Client: The target is the ATPase subunit of a bacterial ABC-type lipoprotein export system: MIFQQFNLIPSLDVGSNISFHARLAGRFDPVWEKSLVEALGIGELLARYPEQLSGGQQQRVAIGRTLAARPPLILADEPTGNLDEATADIVIDIMLRLTKSAQITLLLVTHSSRLAVKLDRRIALSGGKVSQ

The starting nanobody, numbered sequentially, is: QVQLQESGGGLVQPGGSLRLSCAASGFSIRTYFLRWYRQAPGEEREFVAFILGDGSLTNYADSVKGRFTISRDNGKNTLYLQMNSLKPEDTAVYFCVAASPRRPGSWGQGTQVTVSS

In silico complex, binder last:
Amino acid sequence: MIFQQFNLIPSLDVGSNISFHARLAGRFDPVWEKSLVEALGIGELLARYPEQLSGGQQQRVAIGRTLAARPPLILADEPTGNLDEATADIVIDIMLRLTKSAQITLLLVTHSSRLAVKLDRRIALSGGKVSQ
Amino acid sequence: QVQLQESGGGLVQPGGSLRLSCAASGFSIRTYFLRWYRQAPGEEREFVAFILGDGSLTNYADSVKGRFTISRDNGKNTLYLQMNSLKPEDTAVYFCVAASPRRPGSWGQGTQVTVSS
């Protein structure tokens, strides 16, 4: 599953955005989805639309959407690249805690060494080759 | 096979305290998402509190923040809800819930909490 931070569907409310990928994949589980909503602290936002959310709230919804499909692996390419550092740290910390607790593998690609050191394992690339 | 059993409910006066327990069997709570819900008569189920099985993240409903504390003891495989400063509006059946991406979620049977003078 690829994490996509910018493509919440504007015509869908938060609740519908969260279930979207899981329903398309035939993997929807309402008990699991509800647990994610409570873990992300977005239960009060379910009836709102993406335009009514802060950037950090939108990213929490995007995390919920990805995890609601119950993937064994998530690929995230610069998942917080559009956020200020404080908001990015919060979003990354939540993503790491949820994926670790759920035993979901996360592959994070980032230019930020500050964010990279938060993960269990780091592989550095230089010129398309492993350098570390 | 996955089972959750709540206990610790009862009758208490306003301002009082109770500690609810939820004993898990058939799985380790360490890797589960754990929640307390409550349901008052004639009402829908209401979220109360959330904790990751490893204890690293908690969240609370606004109505209970500062009064209730969710916790767990992985050695006893048990989830707790410490309820302080209880109010009549806290009267409900309290349920624990455990969820995982790999297995169907599990619900407890519920324990009654009554706050009345």

Consultant: All structures and binding outcomes here are computed predictions, not experimental measurements.

Client: Quick sanity check on Y32Q+L57I+V97Y: gain, loss, or wash? Binder Y32 grazes target S101, L57 grazes target A39, R97 and L98, and V97 grazes target V31.

Consultant: A large predicted loss, with no reliable placement on the target. Such light contacts don't explain it.

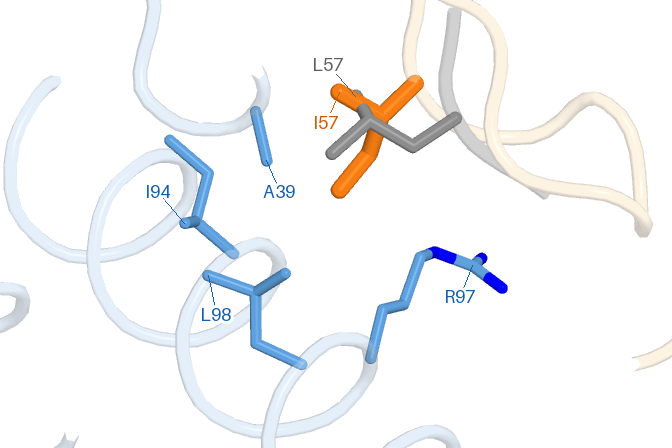
L57I near target A39, I94, R97 and L98, with old side chains gray, new ones orange and target residues blue. Only one of the repeated predictions is pictured each time, with dashes for its possible hydrogen bonds; the description keeps to bonds found in a majority of the models.

Client: Binder F50, in CDR2, rests against target E38 and A39. Would F50V be worth keeping?

Consultant: Yes, predicted binding improves, making this the running best. Valine keeps only E38, while binder S56 settles against target R97 and binder D62 leaves the like-charged target E44. A smaller side chain may let the surfaces seat better.

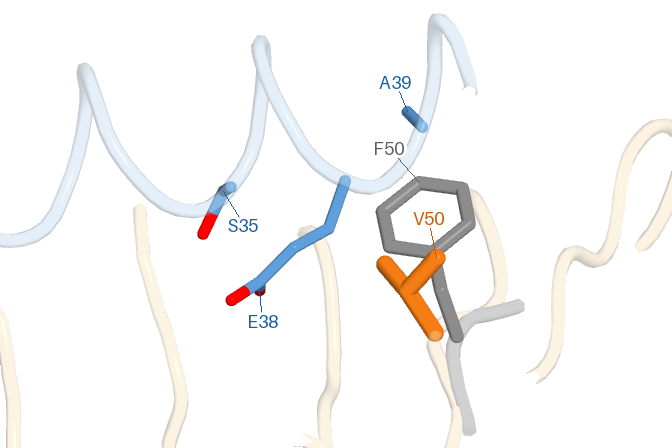
F50V beside target S35, E38 and A39.

Client: How does D54E+S56K+R102W change binding? Binder D54 skims target S101, S56 makes a backbone hydrogen bond with target R97, and R102 bonds to the target backbone at A102 and Q103.

Consultant: It sharply erodes predicted binding, leaving no credible pose. Lysine might repel R97, and tryptophan may not replace arginine's bonds, but neither is tested alone.

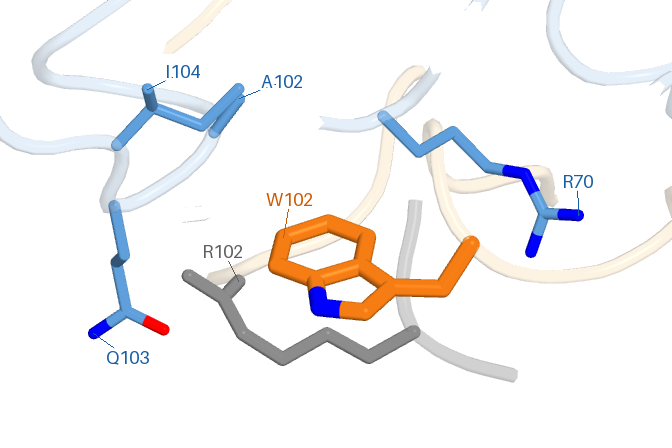
R102W overlaid on the earlier pose, near target R70, A102, Q103 and I104.

Client: Binder G105, in CDR3, just reaches target V31. Is G105R a gain, loss, or wash?

Consultant: A large predicted loss, with no dependable docking. The loop may need glycine's flexibility or small size.

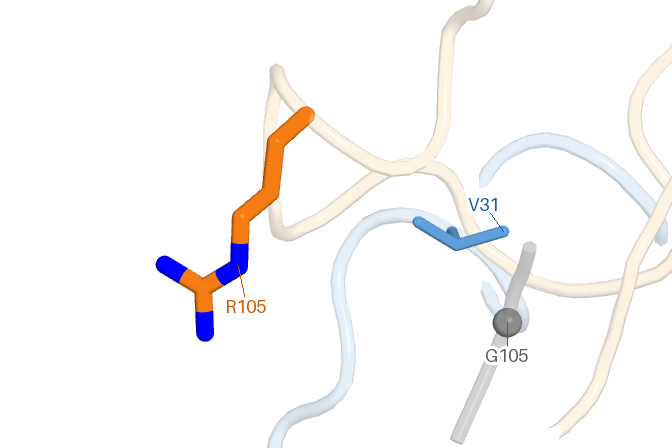
G105R overlaid on the earlier pose, near target V31.

Client: Binder F33, in CDR1, nestles among target W32, S35, L98, S101 and A102. Is F33Y worth adopting?

Consultant: No, predicted binding falls steeply and the pose becomes uncertain. This largely nonpolar pocket probably cannot accommodate the added hydroxyl.

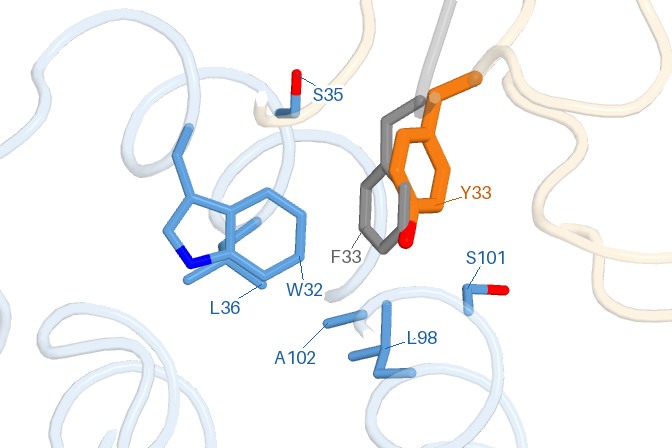
F33Y among target W32, S35, L36, L98, S101 and A102.

Client: Binder L57 now lies against target A39, I94 and R97. What does L57D do?

Consultant: It badly weakens predicted binding, and no convincing complex emerges. Despite the nearby arginine, a charge probably suits A39 and I94 poorly.

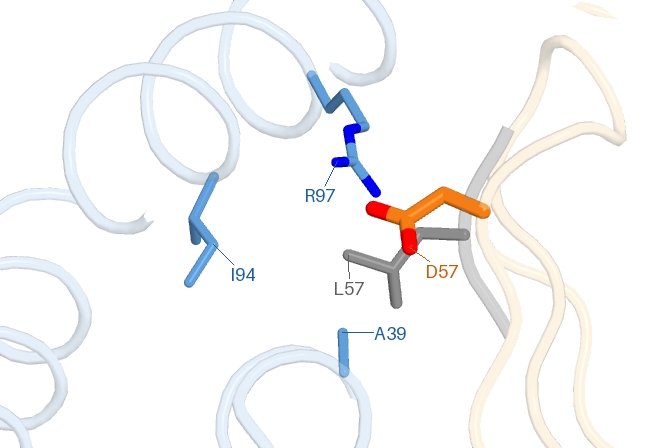
L57D beside target A39, I94 and R97.

Client: And L57Y, at that same patch: gain, loss, or wash?

Consultant: A large predicted loss, again without a trustworthy pose. The ring may be too bulky, suggesting that shape matters alongside hydrophobicity.

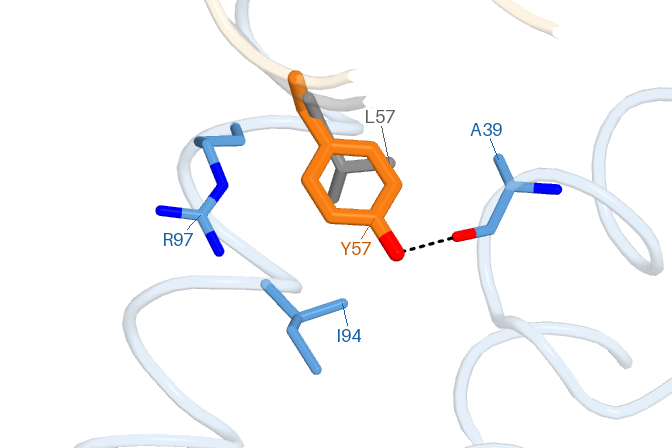
L57Y beside target A39, I94 and R97.

Client: Binder N59 hydrogen-bonds to the target backbone at E38 and A39, and S100 brushes target D29 and W32. Would you keep N59D+S100W?

Consultant: No, predicted binding drops heavily, with no settled placement. Aspartate loses the amide donor and brings negative charge near E38, while tryptophan may crowd the loop. Either could be responsible.

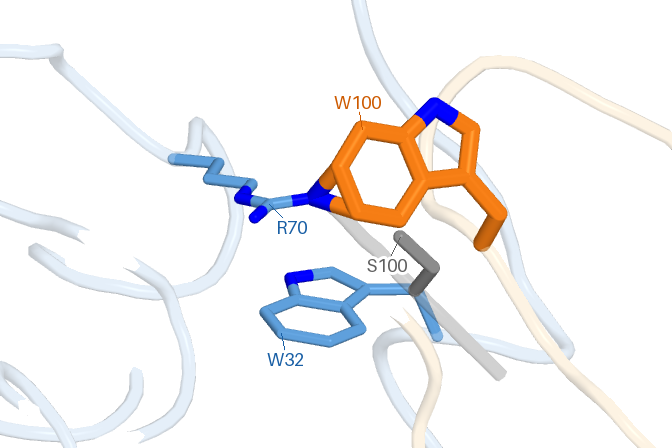
S100W near target W32 and R70.

Client: Explain briefly what F33W+L57T+P101G does. Binder F33 and L57 sit as before, and P101 contacts target W32, R70 and A102, with a backbone hydrogen bond to R70.

Consultant: It severely erodes predicted binding, leaving the pose unresolved. Pocket crowding, lost nonpolar surface and a looser CDR3 are all plausible causes.

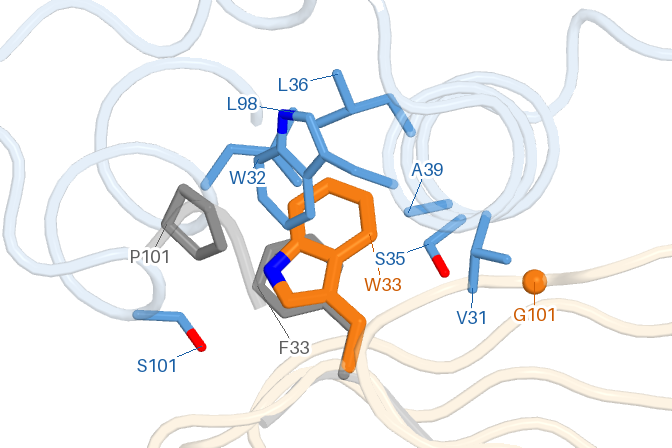
F33W and P101G overlaid on the earlier pose, near target V31, W32, S35 and L98.

Client: Binder R35 touches target K34 and hydrogen-bonds to target S35 and the V31 backbone. Binder V97 and R103 graze target V31 and D29, respectively. Is R35L+V97T+R103K a gain, loss, or wash?

Consultant: A predicted gain, and the new running best. Leucine rests on S35 without those bonds, the other two contacts stay light, and binder D62 returns near target E44. Removing a positive charge beside K34 may help, though no substitution is isolated.

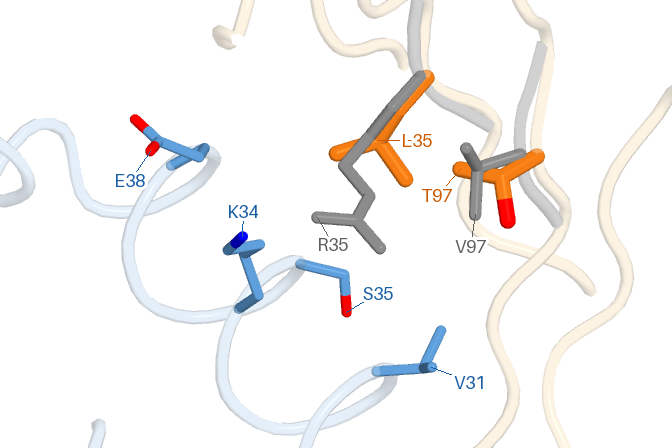
R35L and V97T near target V31, K34, S35 and E38.

Client: Would D54E+S56K+R102K be worth keeping? Binder D54 skims target S101, S56 bonds to target R97, and R102 bonds to target A102 and Q103.

Consultant: No, predicted binding declines greatly. E54 still skims S101, but K56 has no steady contact and K102 only brushes its former partners. The lost hydrogen bonds probably matter.

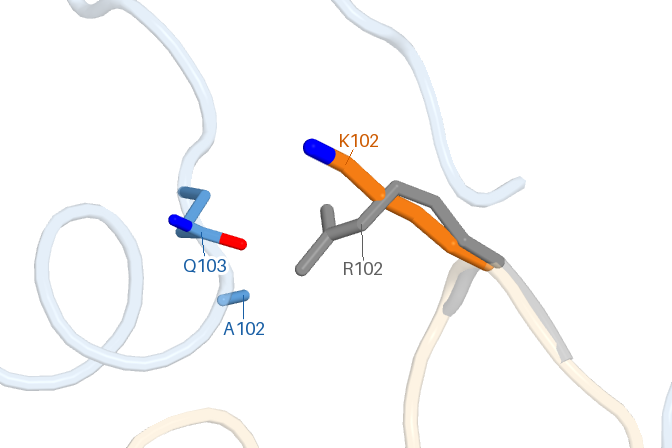
R102K near target A102 and Q103.

Client: Starting from those same contacts, how does S56Y+R102Y change binding?

Consultant: It erodes predicted binding. Y56 leans on target R97 without the backbone bond. Y102 shifts to target R70 and I104 and bonds to the target's P71 backbone, apparently not enough to compensate.

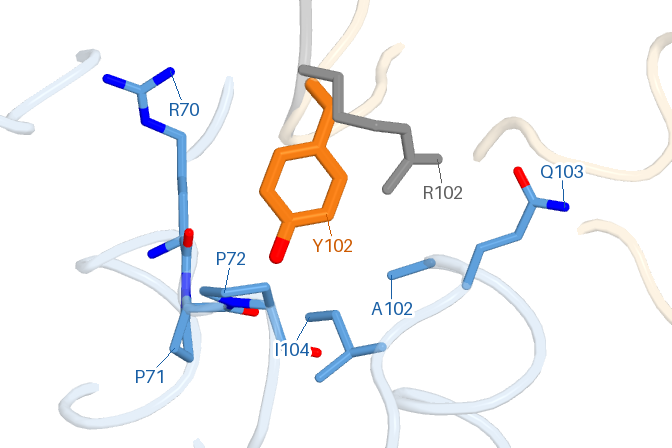
R102Y among target R70, P71, A102, Q103 and I104.

Client: Binder R30 has no steady contact, and T97 grazes target V31. Is R30Y+T97V a gain, loss, or wash?

Consultant: A predicted gain, so this becomes the running best. Y30 brushes target S101, and the restored valine still grazes V31. Binder L35 picks up target E38, and binder D62 again leaves target E44, so the benefit may be indirect.

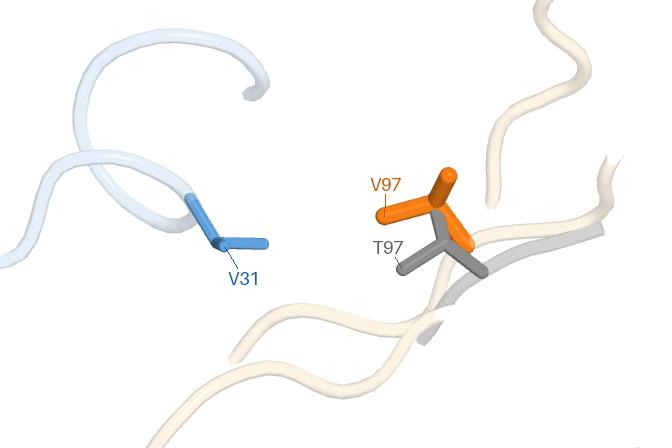
T97V near target V31.

Client: Binder S56 still touches target R97 and makes its backbone bond. Is S56F worth adopting?

Consultant: No, predicted binding declines sharply. The ring touches R97, but the bond disappears, and binder L52 and D54 lose target R97 and S101, respectively. The bulk probably displaces CDR2.

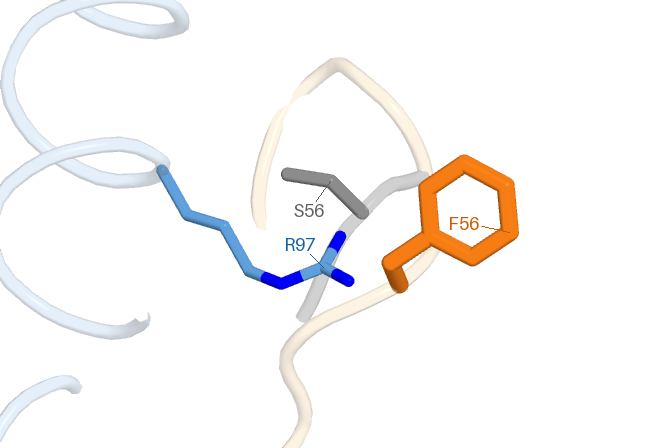
S56F beside target R97.

Client: What does D54T+S56T+S106A do? Binder D54 now rests against target S101, S56 holds target R97, and S106 skims target V31.

Consultant: It greatly weakens predicted binding, with no reliable pose. Even threonine's branching might disturb the CDR2 turn, but the effects can't be separated.

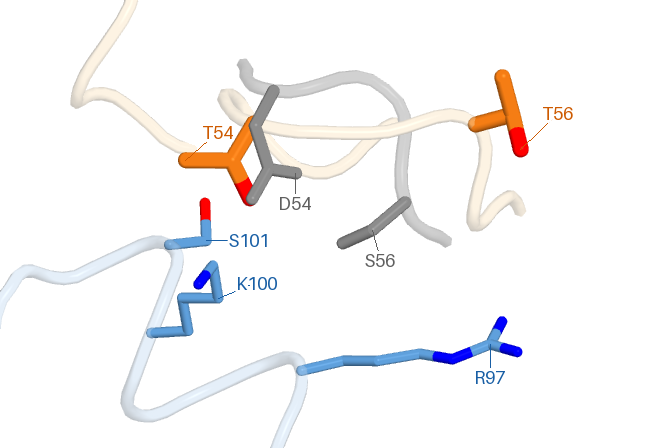
S56T and D54T overlaid on the earlier pose, near target R97, K100 and S101.

Client: Binder K103 lightly touches target D29. Is K103H a gain, loss, or wash?

Consultant: A predicted wash, so lysine stays. Histidine's contact is equally faint, suggesting this position contributes little.

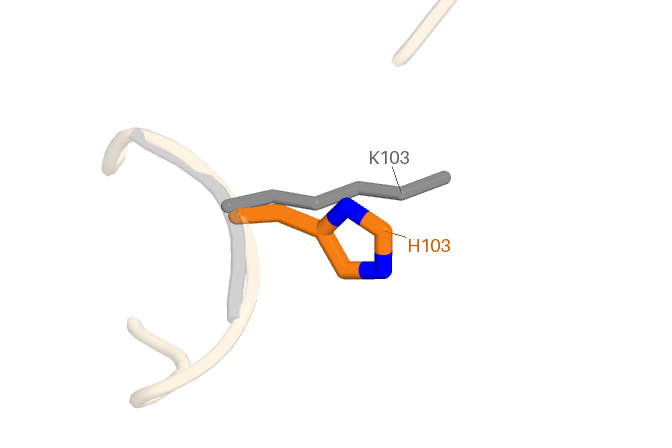
K103H, with no target residue close enough to draw.

Client: Would you keep F33M+L52K+D54E? Binder F33 fills its pocket, L52 lies against target R97, L98 and S101, and D54 meets target S101.

Consultant: No, predicted binding falls a long way. K52 bonds to the target backbone at R97, L98 and K100, and E54 forms a salt bridge with target K100. But M33 loses target L98, S101 and A102, and binder S56 loses its bond. The new polar contacts apparently cannot replace the original fit.

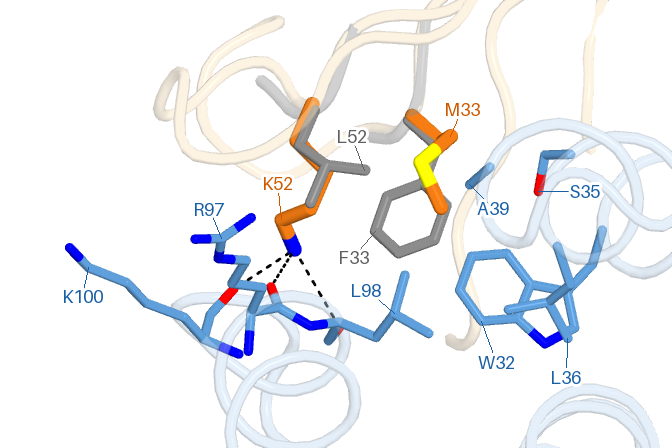
F33M and L52K near target W32, S35, A39, R97, L98 and K100.

Client: Which design is best overall?

Consultant: The one carrying R30Y+R35L+F50V+R103K, with V97 restored. It has a confident modelled interface and far better predicted binding than the start: QVQLQESGGGLVQPGGSLRLSCAASGFSIYTYFLLWYRQAPGEEREFVAVILGDGSLTNYADSVKGRFTISRDNGKNTLYLQMNSLKPEDTAVYFCVAASPRKPGSWGQGTQVTVSS

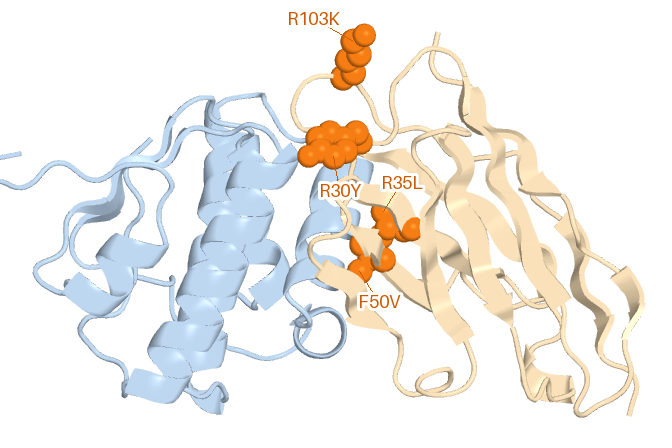
The final complex, with the target pale blue, the binder pale orange and side chains that differ from the start as orange spheres.

Client: What does this target want from a binder?

Consultant: The predictions favor closely fitting nonpolar side chains against its helices. That means binder F33 in the pocket around target W32, L98 and A102, L57 against target A39 and I94, and the compact V50 beside target E38. Binder L35, L52 and P101 extend that surface, though their support comes from contacts and combined substitutions.

They also favor hydrogen bonds from a small S56 to target R97, and from N59 and R102 to the target backbone at E38 and A102. Avoid a hydroxyl on the ring at binder position 33, bulk at 56, aspartate or tyrosine at 57, and arginine at 105. Extra polar contacts are not expected to pay if they come at the cost of that fit.